# Side-chain swaps in a nanobody against a Bacteroidota acyl-CoA thioesterase

Target, acyl-CoA thioesterase from Bacteroidota: MNYDTFTLNITVNSTHIDDMQHVNNVVYLQWVQEVALAHWNTVNEDIRKKYNWVALRHEIDYKSQGFVGDELIAQTWVHSFEGVKSIRMVQIIRTTDNKLLAEARSTWCLLNAANNRPTKVPDEIRNSIHAEV

Starting nanobody, numbered sequentially along the chain: QVQLQESGGGLVQAGGSLRLSCAAAGRTSGVYTMGWFRQAPGKEREFVGTMVLLNGSTYYADSVKGRFIISRDNAKNTVYLQMNSLKPEDTAVYYCAASFTDRERGEPVYYWGQGTQVTVSS

The two are predicted to dock like this:
């Protein structure tokens, strides 16, 4: 699948750090959700208003520790759409050594905003995030 | 695959300046940093500096801070390394590196250029 990649910068500061002096594991999940929302917010508002996404599952692996002052990116892409669902990948990477700190696989369900019922992912959403060749 | 082409290497006197270029071609979608490493004979390849493409932020190894400047050309998918106040210890092969996520392997990787020789003489 060749859906586009969306990226956010993250600078690690003291609010992200637990008592063990590294990034709290819950903070990685917050970043996973933030980058997914930021990617969705790039879609045309007329499309976005018709739909809501709800998370059904987040699977996150913690690969390496992050520290105050680290410069990270959160990079995300849709792996696939299956009926009413999308599978989204996120990687959180330290830019100075290209080290993967965490990765996530999230399952999202698309709802029709008018009635809050699951709806099949339409071509207008698929086309909004399709990567250029 | 992204392809990287370095240029601008050569011989320069200590205290001089040199500007390296790295042009990216092919699939550049998903590249999130472009930067530079160097390798002197018999030594490990070492980080020189990098630019985060999203916002232009730059980061440098301590050994080059204040002397080397990374910039980019908005129109040409090209990143530059301006090397000022060059020292003999800066002599190395300089490699352009682009960071990219290999979705099949599920991990971040570098794509490397072929390298360009910089020689700084006394």
């Amino acid at each position: 699948m060749n859906y586009d990649t969306f990226t956010l910068n993250i600078t690690v500061n003291s609010t992200h750090i637990d008592d063990m002096q590294h990034v709290n594991n819950v903070v990685y999940l917050q970043w996973v959700q933030e980058v997914a929302l930021a990617h969705w917010n790039t879609v045309n508002e007329d499309i976005r208003k018709k739909y809501n996404w709800v998370a059904l599952r987040h699977e996150i692996d913690y690969k390496s520790q992050g520290f105050v002052g680290d410069e990270l990116i959160a990079q995300t892409w849709v792996h696939s759409f299956e009926g009413v669902k999308s599978i989204r990948m996120v990687q959180i990477i330290r830019t100075t050594d290209n080290k993967l700190l965490a990765e996530a696989r999230s399952t999202w369900c698309l709802l029709n905003a008018a009635n809050n019922r699951p709806t099949k992912v339409p071509d207008e959403i698929r086309n909004s995030i399709h990567a250029e060749v | 695959q992204v392809q990287l082409q370095e240029s601008g290497g050569g011989l320069v006197q200590a205290g001089g300046s040199l500007r390296l270029s790295c042009a990216a071609a092919g699939r550049t979608s998903g590249v999130y940093t472009m930067g530079w490493f160097r390798q002197a004979p018999g030594k490990e390849r070492e980080f020189v500096g990098t630019m985060v493409l999203l916002n232009g932020s730059t980061y440098y190894a301590d050994s080059v801070k204040g002397r080397f400047i990374i910039s980019r050309d908005n129109a040409k998918n090209t990143v530059y390394l301006q090397m000022n106040s060059l020292k003999p210890e800066d002599t190395a092969v300089y490699y352009c590196a682009a960071s990219f996520t290999d979705r099949e392997r599920g991990e971040p990787v570098y794509y490397w250029g072929q390298g360009t020789q910089v020689t700084v003489s006394s």

All structures here were computed, and the binding outcomes are predictions from those models rather than measurements.

## V52->L

Swapping V52->L in the binder's CDR2 left predicted affinity about the same. Valine had rested against target T95, whereas the longer leucine reached target N9 and I73. Binder Y59 also lost touch with target T96. This looked like an even trade of contacts, and the starting design remained the current lead.

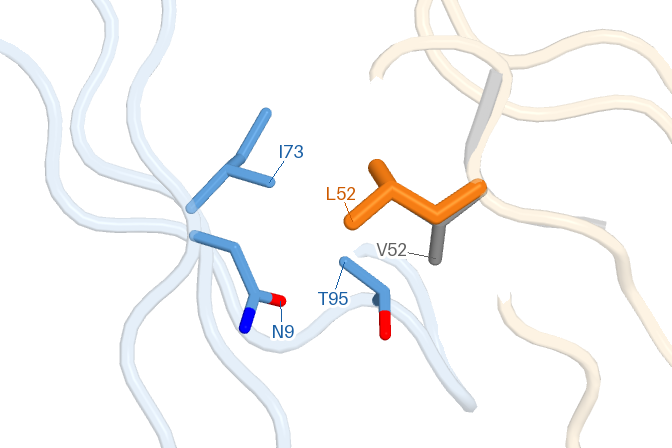
V52->L beside target N9, I73 and T95, with the old side chain gray, the new one orange and target residues blue. The close-ups each come from a single predicted structure, whose polar contacts are dashed; the discussion ignores those that don't recur across predictions.

## S99->G

Predicted affinity rose with S99->G in CDR3, making this variant the current lead. Both residues only grazed target N98, so the contact changes lay elsewhere. Binder V52 moved from target T95 to I73, L54 exchanged target L8 for T5, S57 gained a hydrogen bond to target N9, and T33 left target T95. Removing the side chain may have let the loops settle more comfortably.

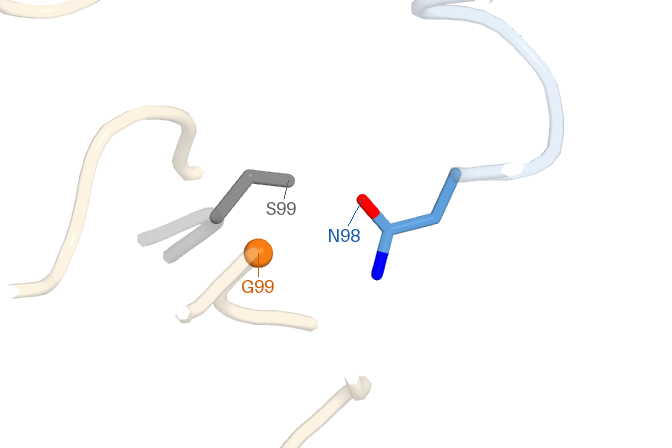
S99->G near target N98.

## N55->Y, R103->L and G106->D

Combining N55->Y in CDR2 with R103->L and G106->D in CDR3 gave much lower predicted affinity. No reliable pose emerged, and the variant was dropped. In the current lead, N55 hydrogen-bonded to target N9, and the G106 backbone to target Q91. R103 bonded to target N2 and the Y3 backbone while lying against W77. Leucine cannot supply those side-chain bonds, but any of the three swaps could have contributed.

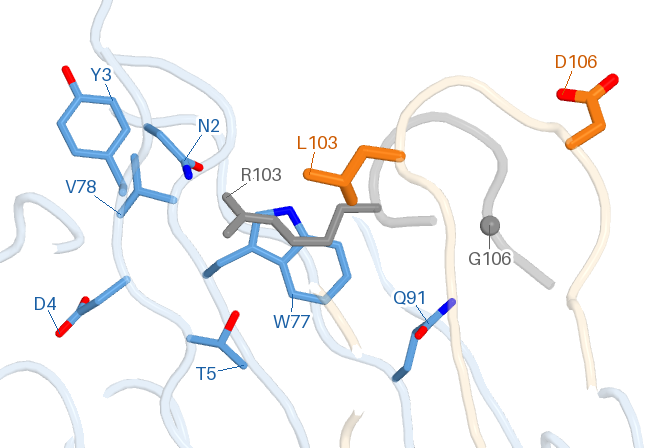
R103->L and G106->D overlaid on the earlier pose, near target N2, Y3, W77 and Q91.

## G99->K

The CDR3 swap G99->K lowered predicted affinity sharply and was discarded. Glycine had only skimmed target N98, and with lysine the complex could not be modelled convincingly. Since glycine had also outperformed serine, this position probably had little room for a long, charged side chain.

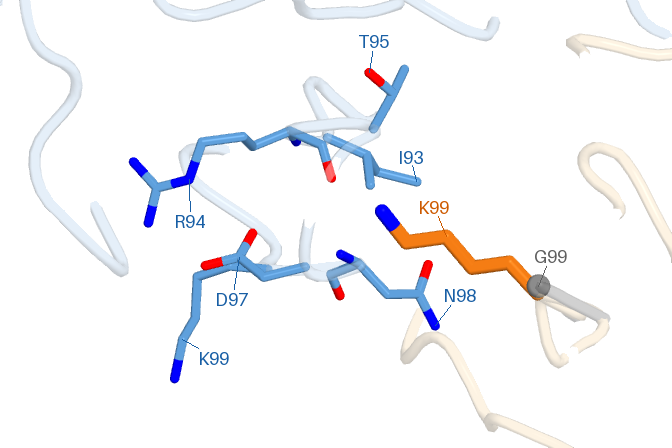
G99->K overlaid on the earlier pose, near target I93, T95, D97 and N98.

## P108->R

With P108->R in CDR3, predicted affinity was far lower, so proline stayed. Its ring had sat against target I93 and L100, both hydrophobic, while the arginine variant found no dependable pose. Arginine probably suited that greasy patch poorly, and it also removed proline's restraint on the loop.

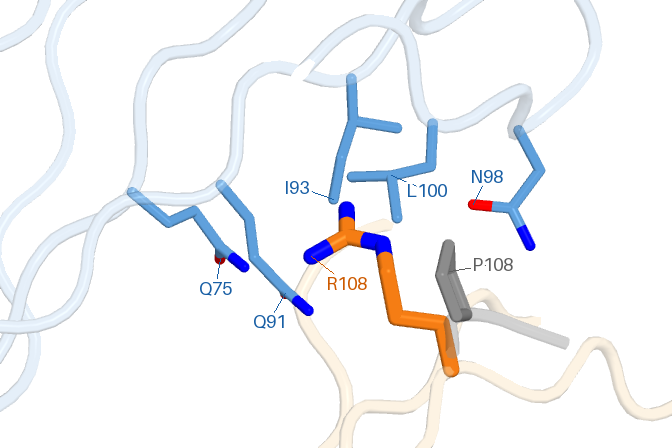
P108->R overlaid on the earlier pose, near target Q91, I93, N98 and L100.

## F100->A, R103->W and E107->D

A variant carrying F100->A, R103->W and E107->D, all in CDR3, had much lower predicted affinity and was set aside. Its placement on the target was uncertain. Binder F100 had been only marginally in contact with target N98, and E107 with target K63 and L100. Losing R103's hydrogen bonds to the target's N-terminus was a plausible cause, although the other swaps could have disturbed the loop.

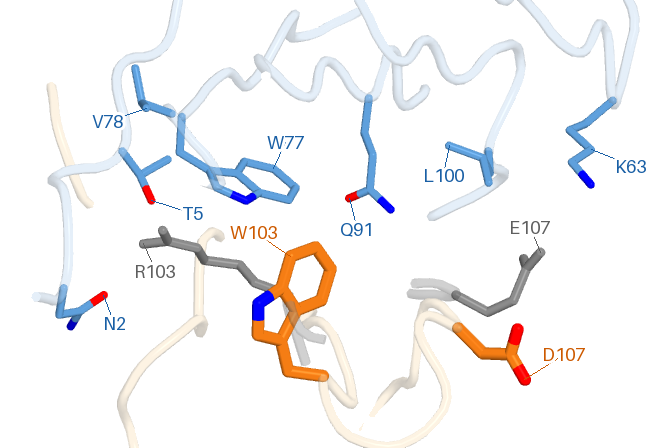
R103->W and E107->D overlaid on the earlier pose, near target N2, K63, W77 and L100.

## Y32->E, T101->S and Y110->I

Predicted affinity fell steeply when Y32->E in CDR1 accompanied T101->S and Y110->I in CDR3. Without a credible pose, the variant went no further. Binder Y32 had covered target I73, Q75 and I93 and hydrogen-bonded to N98. Y110 had lain against target D97 and N98, bonding to the latter's backbone, while T101 only brushed target Q75 and Q91. A carboxylate beside two isoleucines seemed unfavorable, but that swap was not tested alone.

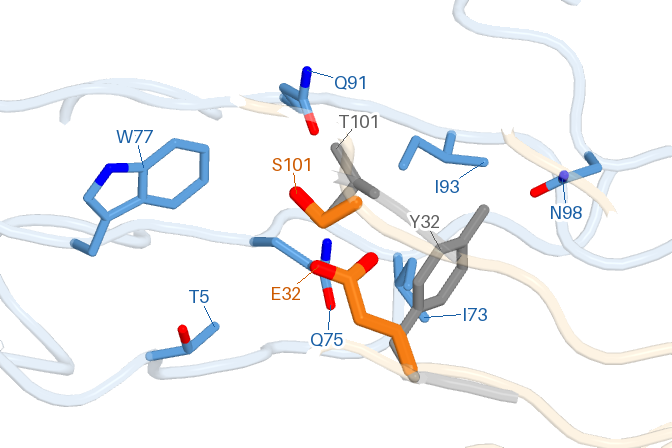
Y32->E and T101->S overlaid on the earlier pose, near target I73, Q75, Q91 and I93.

## L54->N

L54->N in CDR2 made no appreciable difference to predicted affinity, and the current lead stood. Leucine had leaned on target T5 and T7. Asparagine kept the T7 contact and hydrogen-bonded to both T7 and the T5 backbone. Such bonds replace bonds to water, which may explain why they brought no net gain.

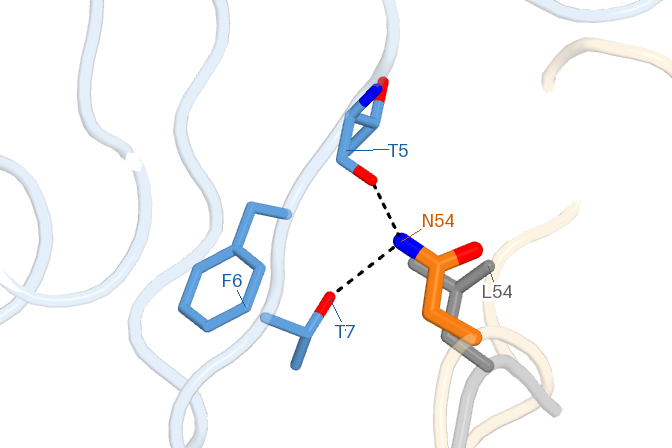
L54->N beside target T5, F6 and T7.

## L54->R, S57->Y and Y59->D

The CDR2 swaps L54->R, S57->Y and Y59->D together produced far lower predicted affinity and were not kept. No trustworthy pose was found. Previously, binder S57 and Y59 had both hydrogen-bonded to target N9, Y59 had rested on target E71 and T95, and L54 on target T5 and T7. Aspartate may have been repelled by E71, or the larger residues may have crowded the strand carrying T7 and N9.

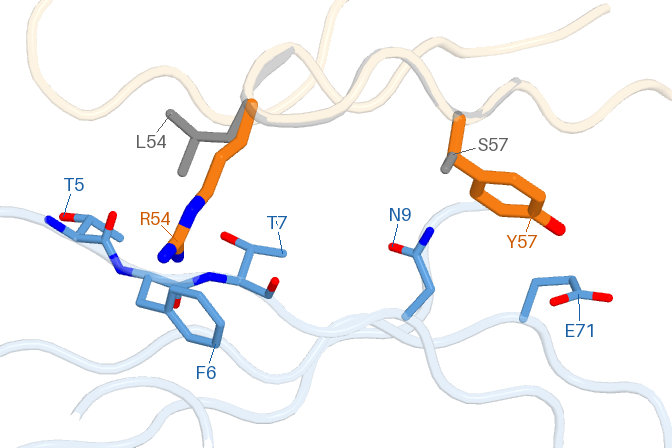
L54->R and S57->Y overlaid on the earlier pose, near target T5, T7, N9 and E71.

## Y32->I

On its own, Y32->I in CDR1 gave much lower predicted affinity, so tyrosine was retained. Isoleucine still touched target I73, Q75 and I93, but the N98 hydrogen bond vanished and the binder shifted. Binder R27, S29 and G30 picked up target V133, T5 and Q75, respectively, while F47, V52 and L54 lost target T96, I73 and T5. Hydrophobicity alone was apparently insufficient, perhaps because a branched side chain could not seat the binder as a flat ring did.

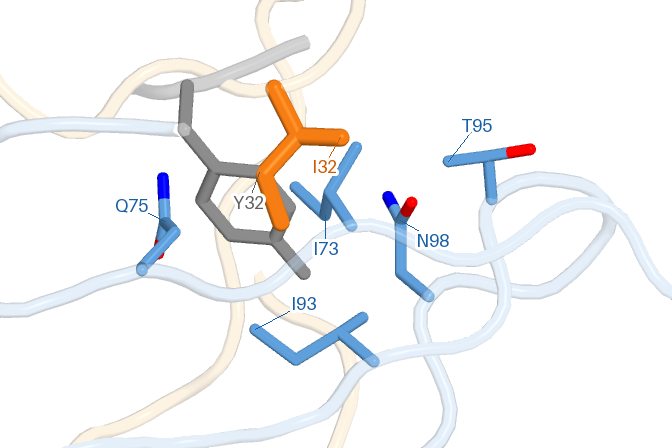
Y32->I among target I73, Q75, I93 and N98.

## L54->A

Predicted affinity was higher after L54->A in CDR2, and this variant became the current lead. Alanine kept leucine's contact with target T7 and gave up T5. The contacts did not explain the gain, though a methyl group may have fitted this strand more easily than leucine or asparagine.

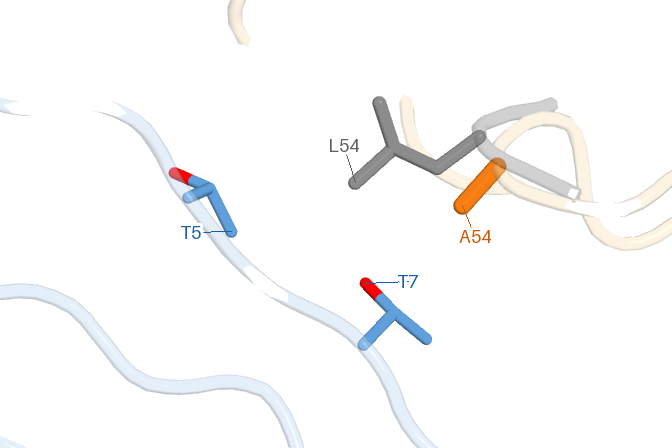
L54->A beside target T5 and T7.

## F100->I

The CDR3 swap F100->I reduced predicted affinity and was not carried forward. Both side chains hardly reached target N98, so any effect was probably indirect, perhaps through the loop's shape.

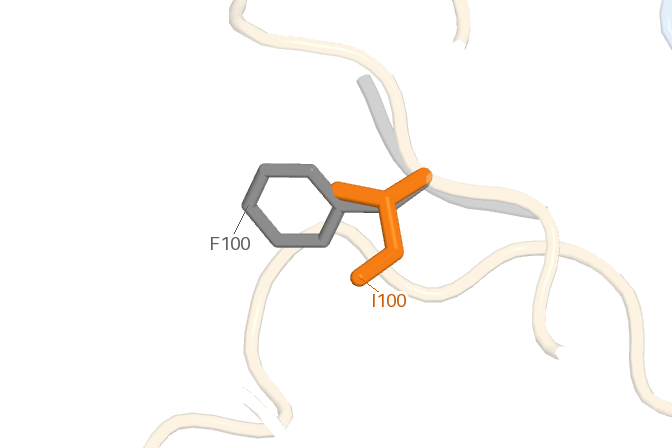
F100->I, with no target residue close enough to be drawn.

## F100->Y

With F100->Y, predicted affinity was essentially unchanged, and the current lead kept phenylalanine. Tyrosine made the same glancing contact with target N98. Taken with the isoleucine result, this suggested that an aromatic ring helped support CDR3 and that a hydroxyl added little.

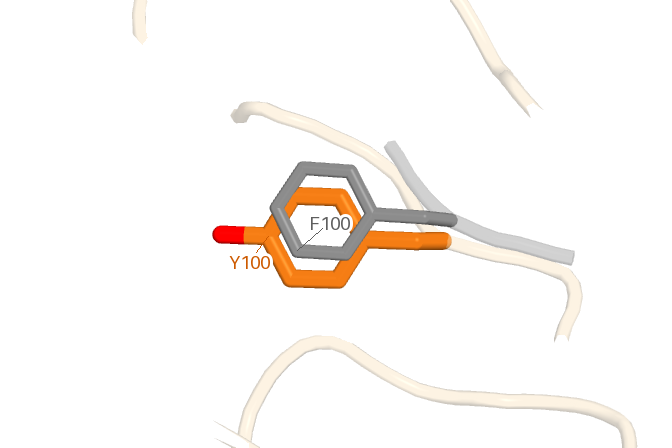
F100->Y, with no target residue within drawing range.

## Y32->P, G99->S and G106->S

Introducing Y32->P in CDR1 with G99->S and G106->S in CDR3 cut predicted affinity severely, and the variant was abandoned. Proline kept target I73 and Q75 but lost I93 and the N98 hydrogen bond. Binder S99 now bonded to target N98, and P108 touched it too. S106 lacked glycine's backbone bond to target Q91, and binder T101 also lost its bond there. The smaller footprint at position 32 and the loosened hold on Q91 could both have mattered.

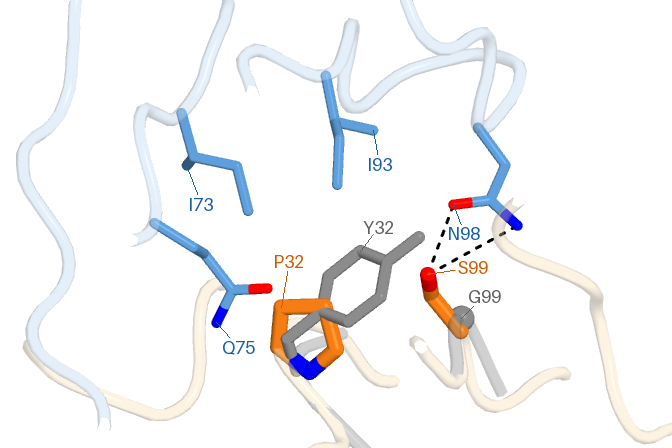
Y32->P and G99->S near target I73, Q75, I93 and N98.

## G106->S

Tested alone, G106->S in CDR3 gave lower predicted affinity, so glycine remained. Serine preserved the backbone hydrogen bond to target Q91 and added a bond to target E103, so lost contacts did not account for the result. The loop may have needed a backbone shape that glycine adopts more readily.

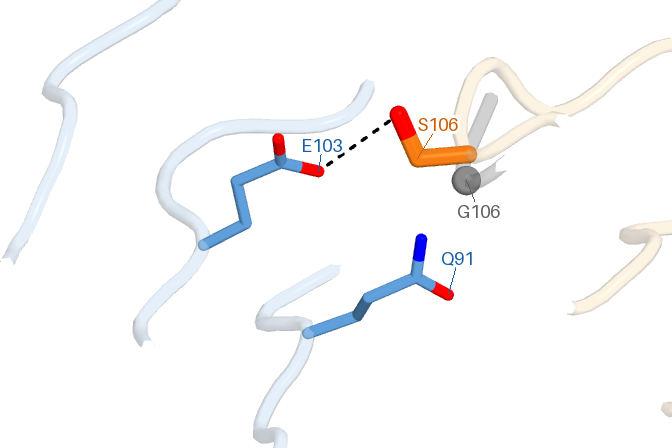
G106->S beside target Q91 and E103.

## Y32->F, Y59->H and Y110->Q

Together, Y32->F in CDR1, Y59->H in CDR2 and Y110->Q in CDR3 raised predicted affinity, and the variant took over as the current lead. F32 covered target I73, Q75, I93 and N98 without tyrosine's hydrogen bond. H59 retained target E71 but released N9 and T95. Q110 gave up target D97 while touching and hydrogen-bonding to N98.

Elsewhere, binder T33 gained contact with target T95 and a bond to N98, E107 formed a salt bridge with target K63, and V109 lost its backbone bond to target N98. No single swap could be credited, but the hydroxyl at position 32 was evidently dispensable in this combination.

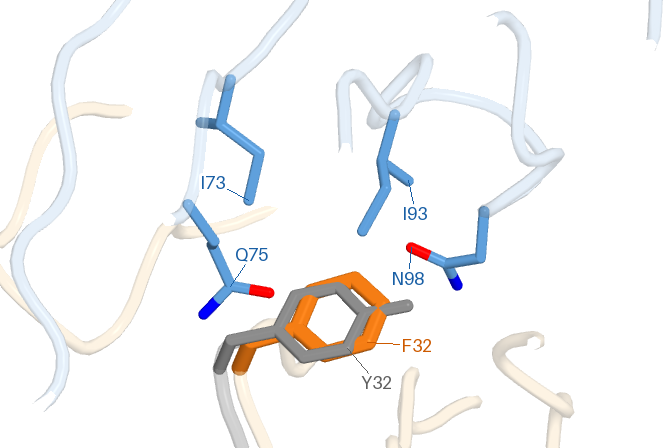
Y32->F among target I73, Q75, I93 and N98.

## P108->Q

Predicted affinity went down with P108->Q in CDR3, and the swap was rejected. Glutamine still lay against target I93 and L100, and binder T101 gained a hydrogen bond to target Q75. However, binder E107 lost both its salt bridge to target K63 and its contact with L100. As arginine had also fared poorly, proline's compact, rigid ring probably both suited the patch and positioned its neighbor.

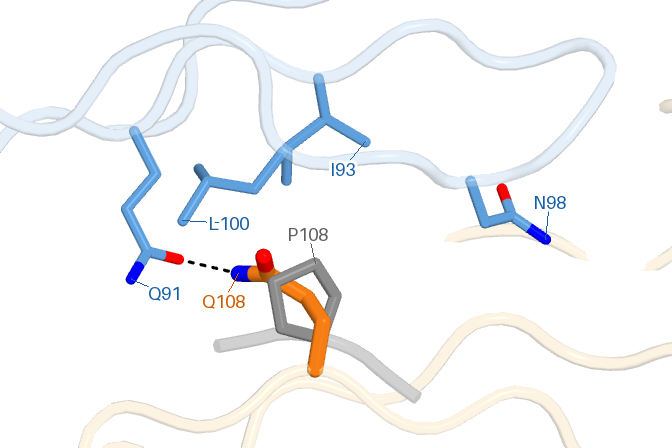
P108->Q near target Q91, I93, N98 and L100.

## The final design

The best design carried S99->G, L54->A, Y32->F, Y59->H and Y110->Q. Its predicted affinity was much higher than the starting nanobody's, and its interface was modelled with confidence.

Final sequence: QVQLQESGGGLVQAGGSLRLSCAAAGRTSGVFTMGWFRQAPGKEREFVGTMVLANGSTHYADSVKGRFIISRDNAKNTVYLQMNSLKPEDTAVYYCAAGFTDRERGEPVQYWGQGTQVTVSS

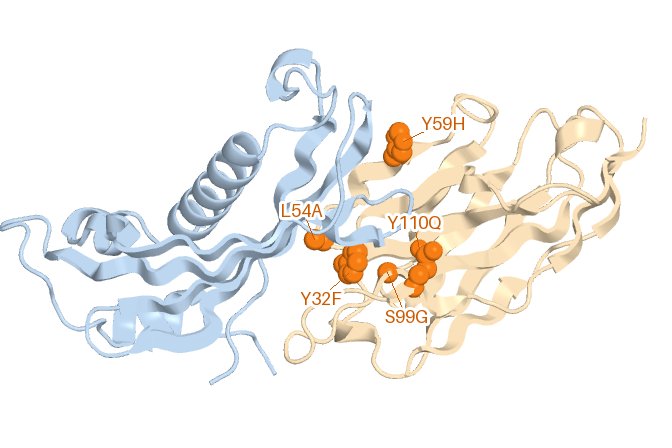
The final complex, with the target pale blue, the binder pale orange and side chains that differ from the start as orange spheres.

## What this target wants from a binder

The predictions favored covering the target's hydrophobic residues with rings: an aromatic at binder position 32 over I73, Q75 and I93, and proline at 108 against I93 and L100. They also favored small residues at three binder positions, namely alanine at 54 beside target T7 and glycine at 99 and 106. An aromatic at binder position 100 was preferred despite its minimal contact.

Polar contacts surrounded that core in the final model. Binder N55 and S57 bonded to target N9, T33 and Q110 to target N98, and T101 and the G106 backbone to target Q91. Binder R103 gripped the target's N-terminus and lay on W77, E107 paired with target K63, and H59 rested on target E71. These side chains were never varied singly, so their individual importance remained uncertain.

The models argued against losing the aromatic ring at binder position 32, adding a side chain at 99 or 106, and putting long polar or charged residues at 108. An extra hydrogen bond did not by itself promise higher predicted affinity, as asparagine at 54 and serine at 106 both showed.